An isoleucine, flanked by glutamates, stands out as a bulky hydrophobic side chain on a long and largely acidic helical stretch of the target. The protein is the Replication region DNA-binding N-term from Methylobacteriaceae, and the sequence here may be just one domain of it.

Target: MTPRDMVVLAGRALTGGEDWAKPLARALGAYHPDGPRDSIDPRSVSRWRTGAMEVLPWAAAALPQILREHAERLDEEIARLEERADVMTEAAIEIERELDELPEPPGPRP

The starting design is a 72-residue minibinder: DNSPYIKAVEKFEKEQAPGIAEYKEVMKEFLASKSGRKKLYLALQLLVLVRKFMRAARKLMYKLIKIAEAQA

Modelled complex:
Amino acid sequence: MTPRDMVVLAGRALTGGEDWAKPLARALGAYHPDGPRDSIDPRSVSRWRTGAMEVLPWAAAALPQILREHAERLDEEIARLEERADVMTEAAIEIERELDELPEPPGPRP
Amino acid sequence: DNSPYIKAVEKFEKEQAPGIAEYKEVMKEFLASKSGRKKLYLALQLLVLVRKFMRAARKLMYKLIKIAEAQA
Repeated sequence: MTPRDMVVLAGRALTGGEDWAKPLARALGAYHPDGPRDSIDPRSVSRWRTGAMEVLPWAAAALPQILREHAERLDEEIARLEERADVMTEAAIEIERELDELPEPPGPRP
Repeated sequence: DNSPYIKAVEKFEKEQAPGIAEYKEVMKEFLASKSGRKKLYLALQLLVLVRKFMRAARKLMYKLIKIAEAQA
């Protein structure tokens, strides 16, 4: 697997699609050797993608941690959604139990 | 010994013991019940218990990863 292949793999994994140059450039900014920044130039990422420029060694080295950090953020969001689902599920159980304690109302007329 | 990995796993197991015990009790009741309505309520309770355990397990996995990263 070439460094270009690693960049393409990381970009597709990060976004789930083909429009990943800007998101990957933003993610790489935190790892810049001259200090963190909001993004690197996304045109550099596009040139890596096409093979017009060689992938910088520091950028390739950062890709595994970028991916792990983003996956962890997704797992945190999944956890928040599951907590909401737990609340809904527990409320449904409680309401069902309370309905079982009520007298049965008259049915709708035919 | 004093491995930070072992300590993290032991803490997790201690914290999860009540939930595991509850899961076992609810599962036993689910399997024993002859009522479809009661089975539904118990299955929903089991689903919540499973989701809670999985969140805790994921948290432990990320803790172990961070320990490993610090030692790499």

All structures and changes in binding come from computed predictions, and none has been measured.

## Round 1: Tyr41Arg

The starting design has no reliable placement on the target, so Tyr41, in the binder's second helix, has no known partners. After Tyr41Arg, the predicted interface is about as stable as before. The placement stays uncertain, and extra positive charge here seems insufficient to settle it. The start remains the running best.

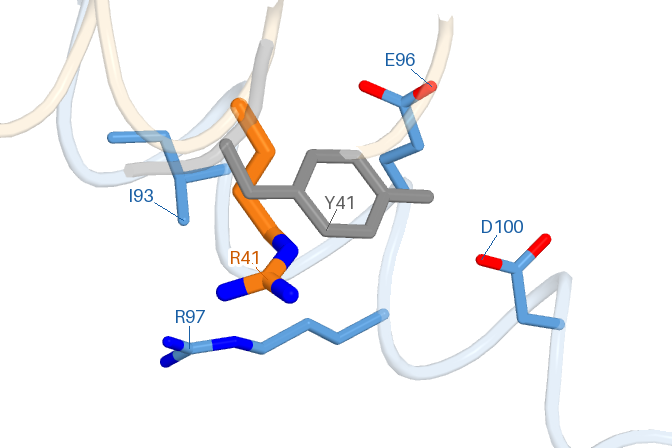
Tyr41Arg near target Ile93, Glu96, Arg97 and Asp100, with the old side chain gray, the new one orange and target residues blue. Throughout, dashed lines are the polar contacts of just the one model drawn; a bond that most other predictions lack is treated as absent in the text.

## Round 2: Arg55His/Lys66Asn

Arg55 and Lys66 lie farther along the same binder helix, also without assignable contacts. Put simply, the pair is predicted to make the binder stick less tightly. No dependable pose emerges. Losing positive charge could weaken attraction to an acidic target, but neither change can be singled out.

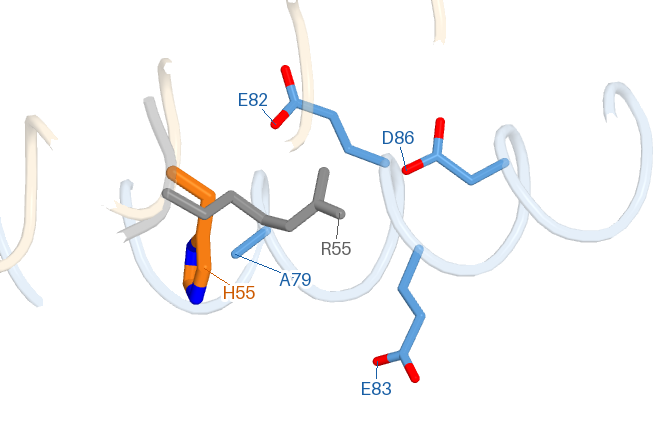
Arg55His near target Ala79, Glu82, Glu83 and Asp86.

## Round 3: Arg55Tyr

Binder Arg55 now changes alone, to an aromatic residue. With Arg55Tyr, the binder ends up binding worse in the model. Its position is still unresolved. Tyrosine can donate a hydrogen bond but cannot form a salt bridge, which may matter against so many carboxylates.

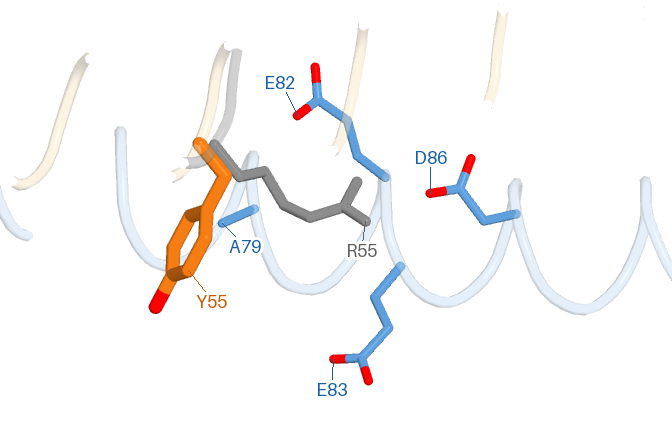
Arg55Tyr near target Ala79, Glu82, Glu83 and Asp86.

## Round 4: Arg55Leu

The same arginine gives way to leucine. For this binder, Arg55Leu is predicted to hinder binding, and the pose remains uncertain. Leucine suits a helix well, so lost charge or reach is a likelier cause than a damaged fold.

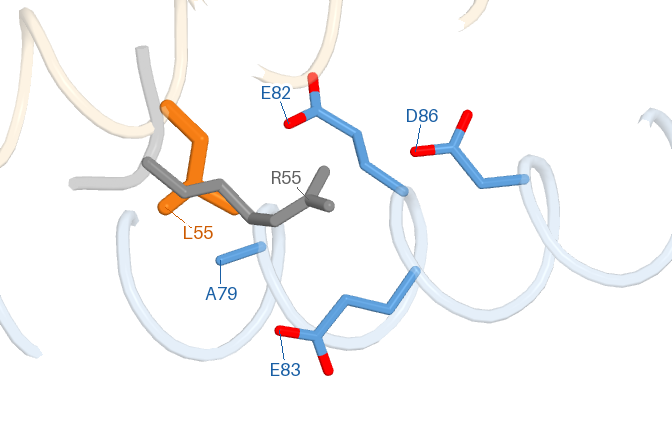
Arg55Leu near target Ala79, Glu82, Glu83 and Asp86.

## Round 5: Leu44Gln/Arg55Tyr

Binder Leu44, whose partners are unknown, turns polar alongside the tyrosine at 55. The modelled interface after these changes is less stable than the start's, with no trustworthy contacts. Arg55Tyr is unfavorable by itself, so little can be concluded about the glutamine.

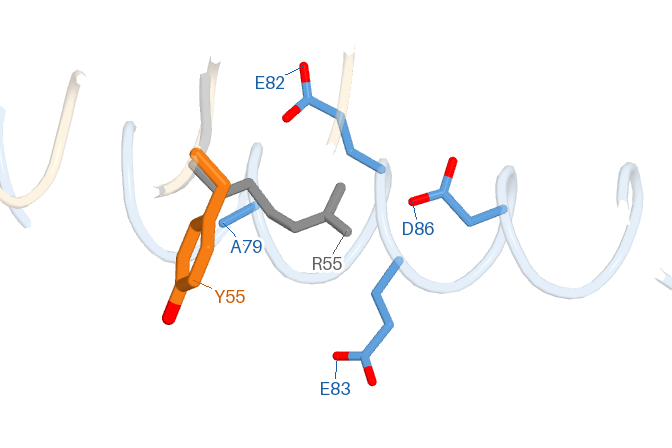
Arg55Tyr, from the double change, near target Ala79, Glu82, Glu83 and Asp86.

## Round 6: Val48Ser/Arg55Met

Binder Val48, also without established contacts, becomes a small polar residue, while position 55 keeps a long side chain but loses its charge. The binder is expected to stick less tightly and again finds no settled position. Either change could be responsible.

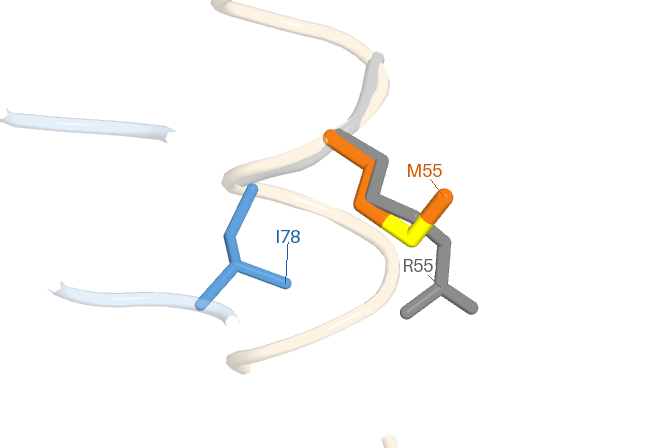
Arg55Met near target Ile78, with the old binder laid onto the new pose.

## Round 7: Arg55Tyr/Lys66Trp

Both of these basic binder residues become aromatic. The binder ends up with worse predicted binding and no clear pose. Whatever surface tryptophan adds at 66, it does not rescue a design carrying tyrosine at 55.

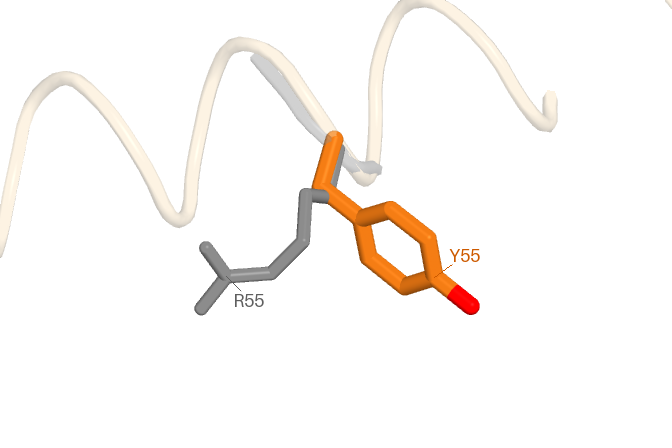
Arg55Tyr with the old binder laid onto the new pose, and no target residue close enough to draw.

## Round 8: Arg55Leu/Tyr62Glu

Leucine at 55 is joined by an acid in place of binder Tyr62, which has no assigned partner. In the model, the pair hinders binding, and the placement is unreliable. Both changes make the helix less positive, plausibly a handicap here, though Arg55Leu is already unfavorable alone.

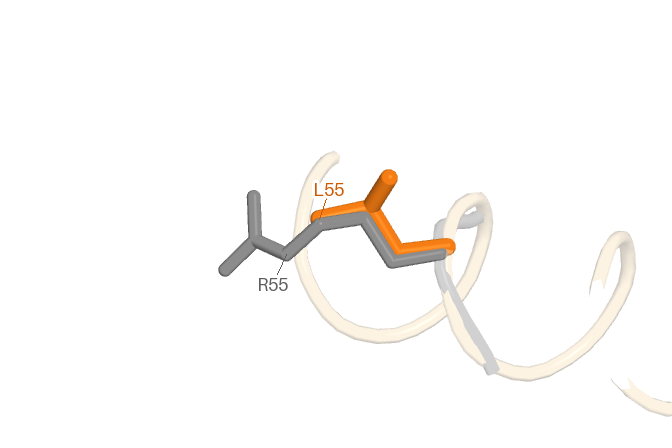
Arg55Leu with the old binder laid onto the new pose, and no target residue close enough to draw.

## Round 9: Leu44Ile

Binder Leu44, still without defined contacts, is exchanged for its isomer. The computed interface after Leu44Ile is less stable, and no firm pose appears. Isoleucine branches next to the backbone, which may fit this helical position less well. The start is still the running best.

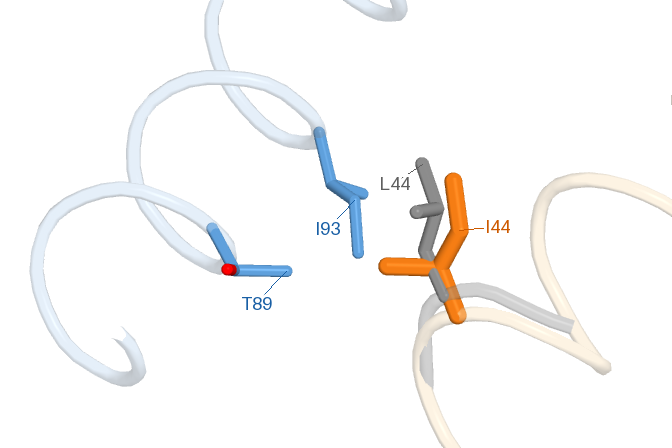
Leu44Ile near target Thr89 and Ile93.

## Round 10: Tyr62Trp

Binder Tyr62, with no known contacts, grows into a larger aromatic residue. Put simply, Tyr62Trp is predicted to make the binder stick far more tightly, and it becomes the running best.

The complex now has a well-defined pose. Trp62 rests against target Arg68, Ala71 and Glu72 and hydrogen-bonds to Asp75. The broad indole can cover alanine and the aliphatic stems of charged side chains while offering its NH to a carboxylate. That combination probably anchors the helix.

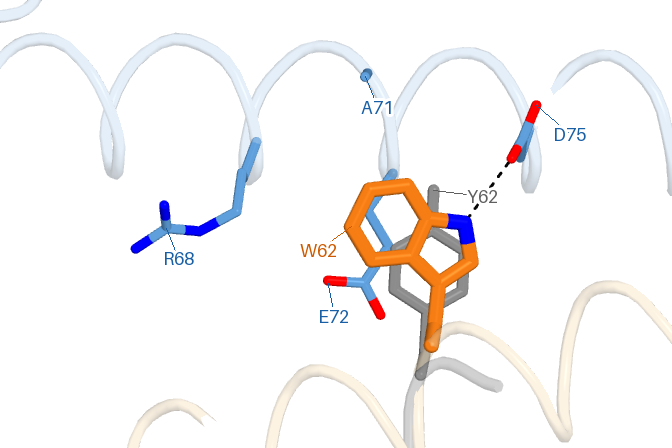
Tyr62Trp near target Arg68, Ala71, Glu72 and Asp75.

## Round 11: Arg58Ser

Binder Arg58, a turn from the tryptophan, lies against target Asp75 and forms a salt bridge with Glu82. With Arg58Ser, the binder ends up binding far worse in the prediction. Serine only grazes Asp75, and the salt bridge is gone. Binder Tyr41 gains a hydrogen bond to target Asp100, but that evidently does not make up for the lost reach and charge.

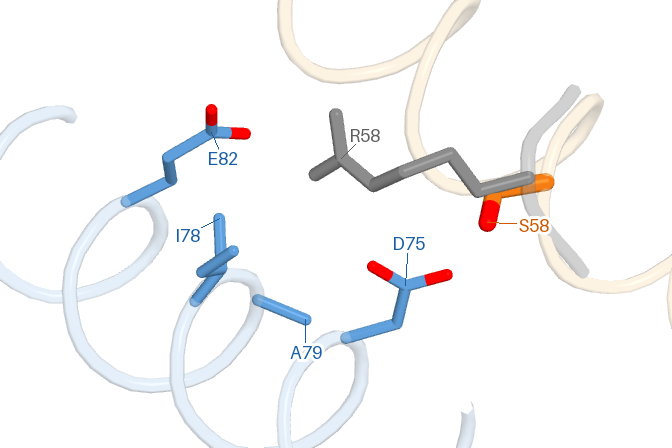
Arg58Ser near target Asp75, Ile78, Ala79 and Glu82.

## Round 12: Ser3Glu

Ser3, at the start of the binder's first helix, makes no lasting contact with the target. For this binder, Ser3Glu is predicted to help binding, and it joins Tyr62Trp in the running best. Glu3 makes no lasting contact either, so the interface does not explain the gain. Glutamate often stabilizes the amino end of a helix, which is one possible cause.

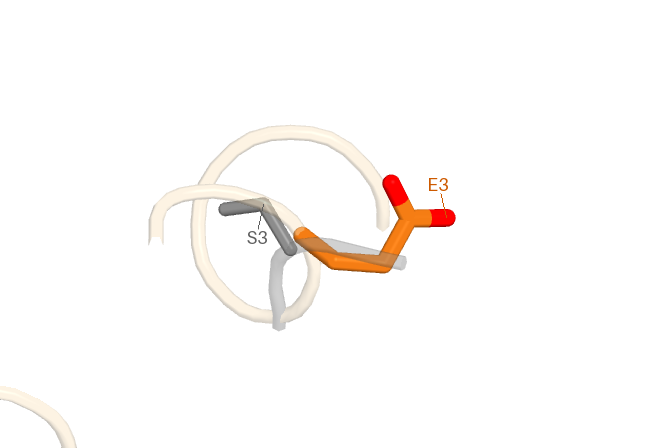
Ser3Glu, with no target residue close enough to draw.

## Round 13: Arg58Met

In the running best, binder Arg58 keeps its salt bridge with target Glu82. The modelled interface after Arg58Met is far less stable, and the pose becomes uncertain. Methionine retains much of the length that serine lacks, which suggests that the charged tip is what matters.

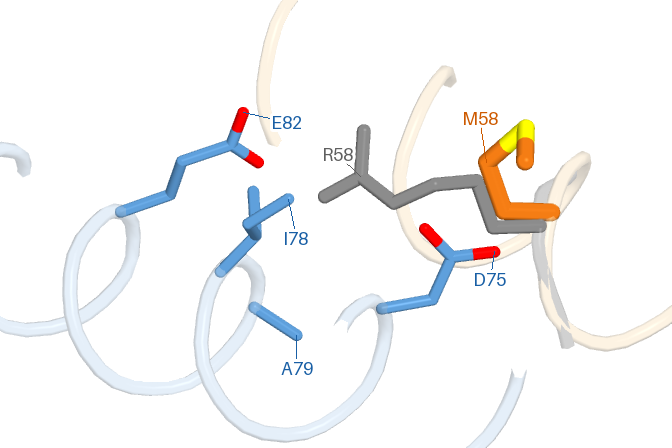
Arg58Met near target Asp75, Ile78, Ala79 and Glu82.

## Round 14: Arg37Trp

Binder Arg37, at the opposite end of the interface from Trp62, leans on target Glu96 and Asp100 and forms a salt bridge with the latter. Arg37Trp is expected to make the binder stick much less tightly. The model can no longer place it with confidence. This acidic patch probably needs a countercharge, which an indole cannot supply.

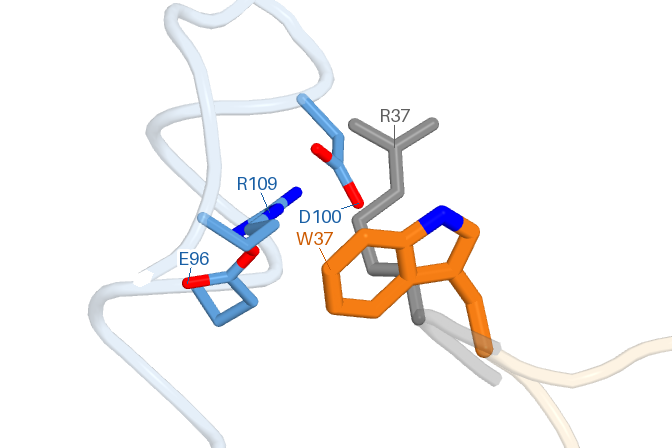
Arg37Trp near target Glu96, Asp100 and Arg109.

## Round 15: Arg58Tyr

Binder Arg58, the partner of target Glu82, now becomes aromatic. With Arg58Tyr, predicted binding ends up far worse, and the defined pose is lost. Small polar, long hydrophobic and aromatic replacements all fare badly here, and the simplest shared explanation is the missing positive charge.

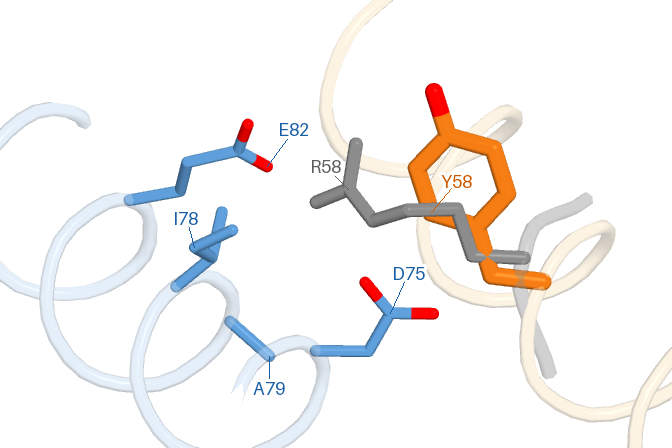
Arg58Tyr near target Asp75, Ile78, Ala79 and Glu82.

## Round 16: Leu44Met/Glu69Ala

Binder Leu44 sits against target Thr89 and Ile93, while binder Glu69 touches target Arg68 and forms a salt bridge with it. Together, the changes help predicted binding, and both enter the running best.

Met44 keeps leucine's partners and also reaches Ala92, whereas Ala69 only brushes Arg68. Flexible methionine may fit this small hydrophobic patch better, and removing an acid may suit the target's overall charge despite the lost salt bridge. Neither change is tested alone, so the credit cannot be divided.

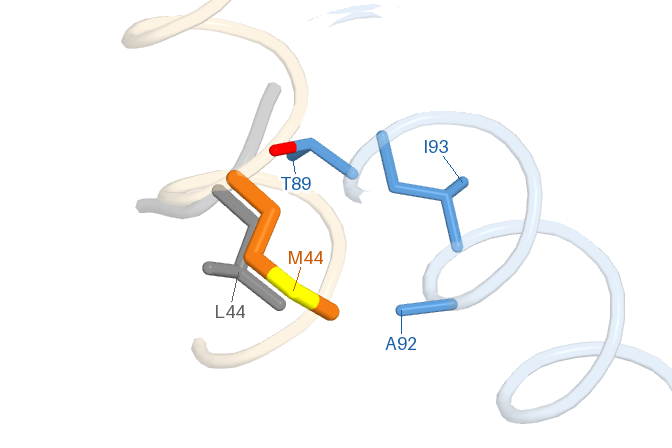
Leu44Met near target Thr89, Ala92 and Ile93.

## Round 17: Val48Lys

Binder Val48 nestles among target Asp86, Thr89 and Glu90. After Val48Lys, the computed interface is far less stable, and no reliable pose remains. Although acids are close by, valine probably fills a tight space against threonine and their side-chain stems, where lysine would be crowded or its charge partly buried.

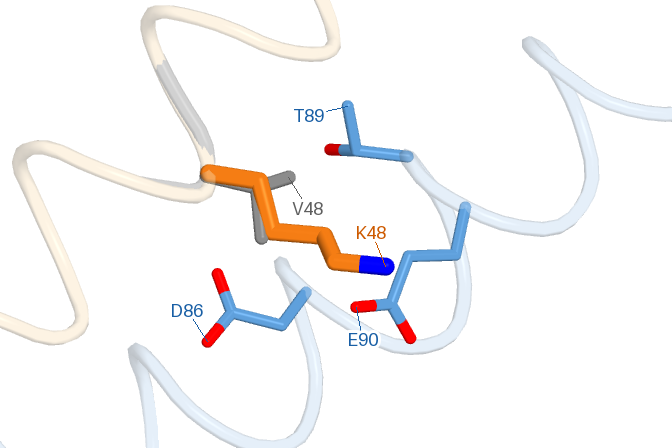
Val48Lys near target Asp86, Thr89 and Glu90, with the variant laid onto the earlier design's pose.

## Round 18: Met44Ile

Binder Met44 covers target Thr89, Ala92 and Ile93. Put simply, Met44Ile is predicted to make the binder stick far less tightly, and its placement becomes doubtful. Isoleucine also loses to leucine in round 9, so branching beside the backbone seems to suit this position poorly, even with hydrophobic character preserved.

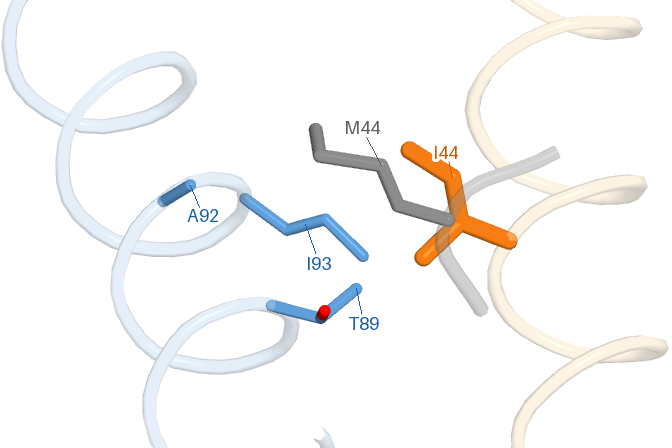
Met44Ile near target Thr89, Ala92 and Ile93.

## What the target wants

The best design overall comes from round 16 and carries Ser3Glu/Leu44Met/Tyr62Trp/Glu69Ala. It has a confidently modelled interface and is predicted to bind far better than the start.

Final design: DNEPYIKAVEKFEKEQAPGIAEYKEVMKEFLASKSGRKKLYLAMQLLVLVRKFMRAARKLMWKLIKIAAAQA

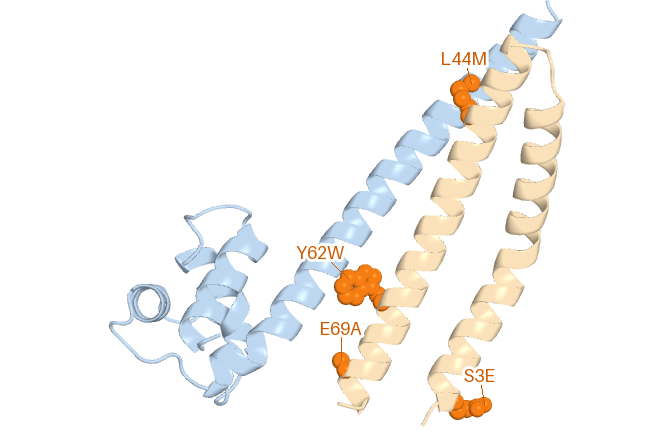
The whole final complex, with the target pale blue, the binder pale orange and the side chains that differ from the start as orange spheres.

The predictions favor a long, basic binder helix laid along the target from Arg68 to Asp100. At one end, they favor tryptophan at binder position 62, covering target Arg68, Ala71 and Glu72 and hydrogen-bonding to Asp75.

Along the helix, they favor long, positive side chains facing the target's acids. In the final model, binder Arg37 pairs with Glu96 and Asp100, Arg58 with Glu82, and Arg55 with Glu82 and Asp86. Every variant lacking one of these arginines fares worse, although position 55 is tested only before the pose is defined. Binder Arg51 adds a salt bridge to Asp86 and hydrogen bonds to Thr89 and the Ala85 backbone, while Lys52 pairs with Glu90 and Lys66 with Glu72. None of these is tested alone.

Around target Thr89, Ala92 and Ile93, the predictions favor hydrophobic residues of suitable shape: methionine or leucine at binder position 44 and compact valine at 48. Binder Leu40, Tyr41 and Gln45 extend this region across target Ile93, Glu96 and Arg97, with Gln45 hydrogen-bonding to Arg97.

The predictions argue against neutral replacements for binder arginines 37, 55 and 58, against isoleucine at 44, and against lysine at 48, however inviting the neighboring acids look.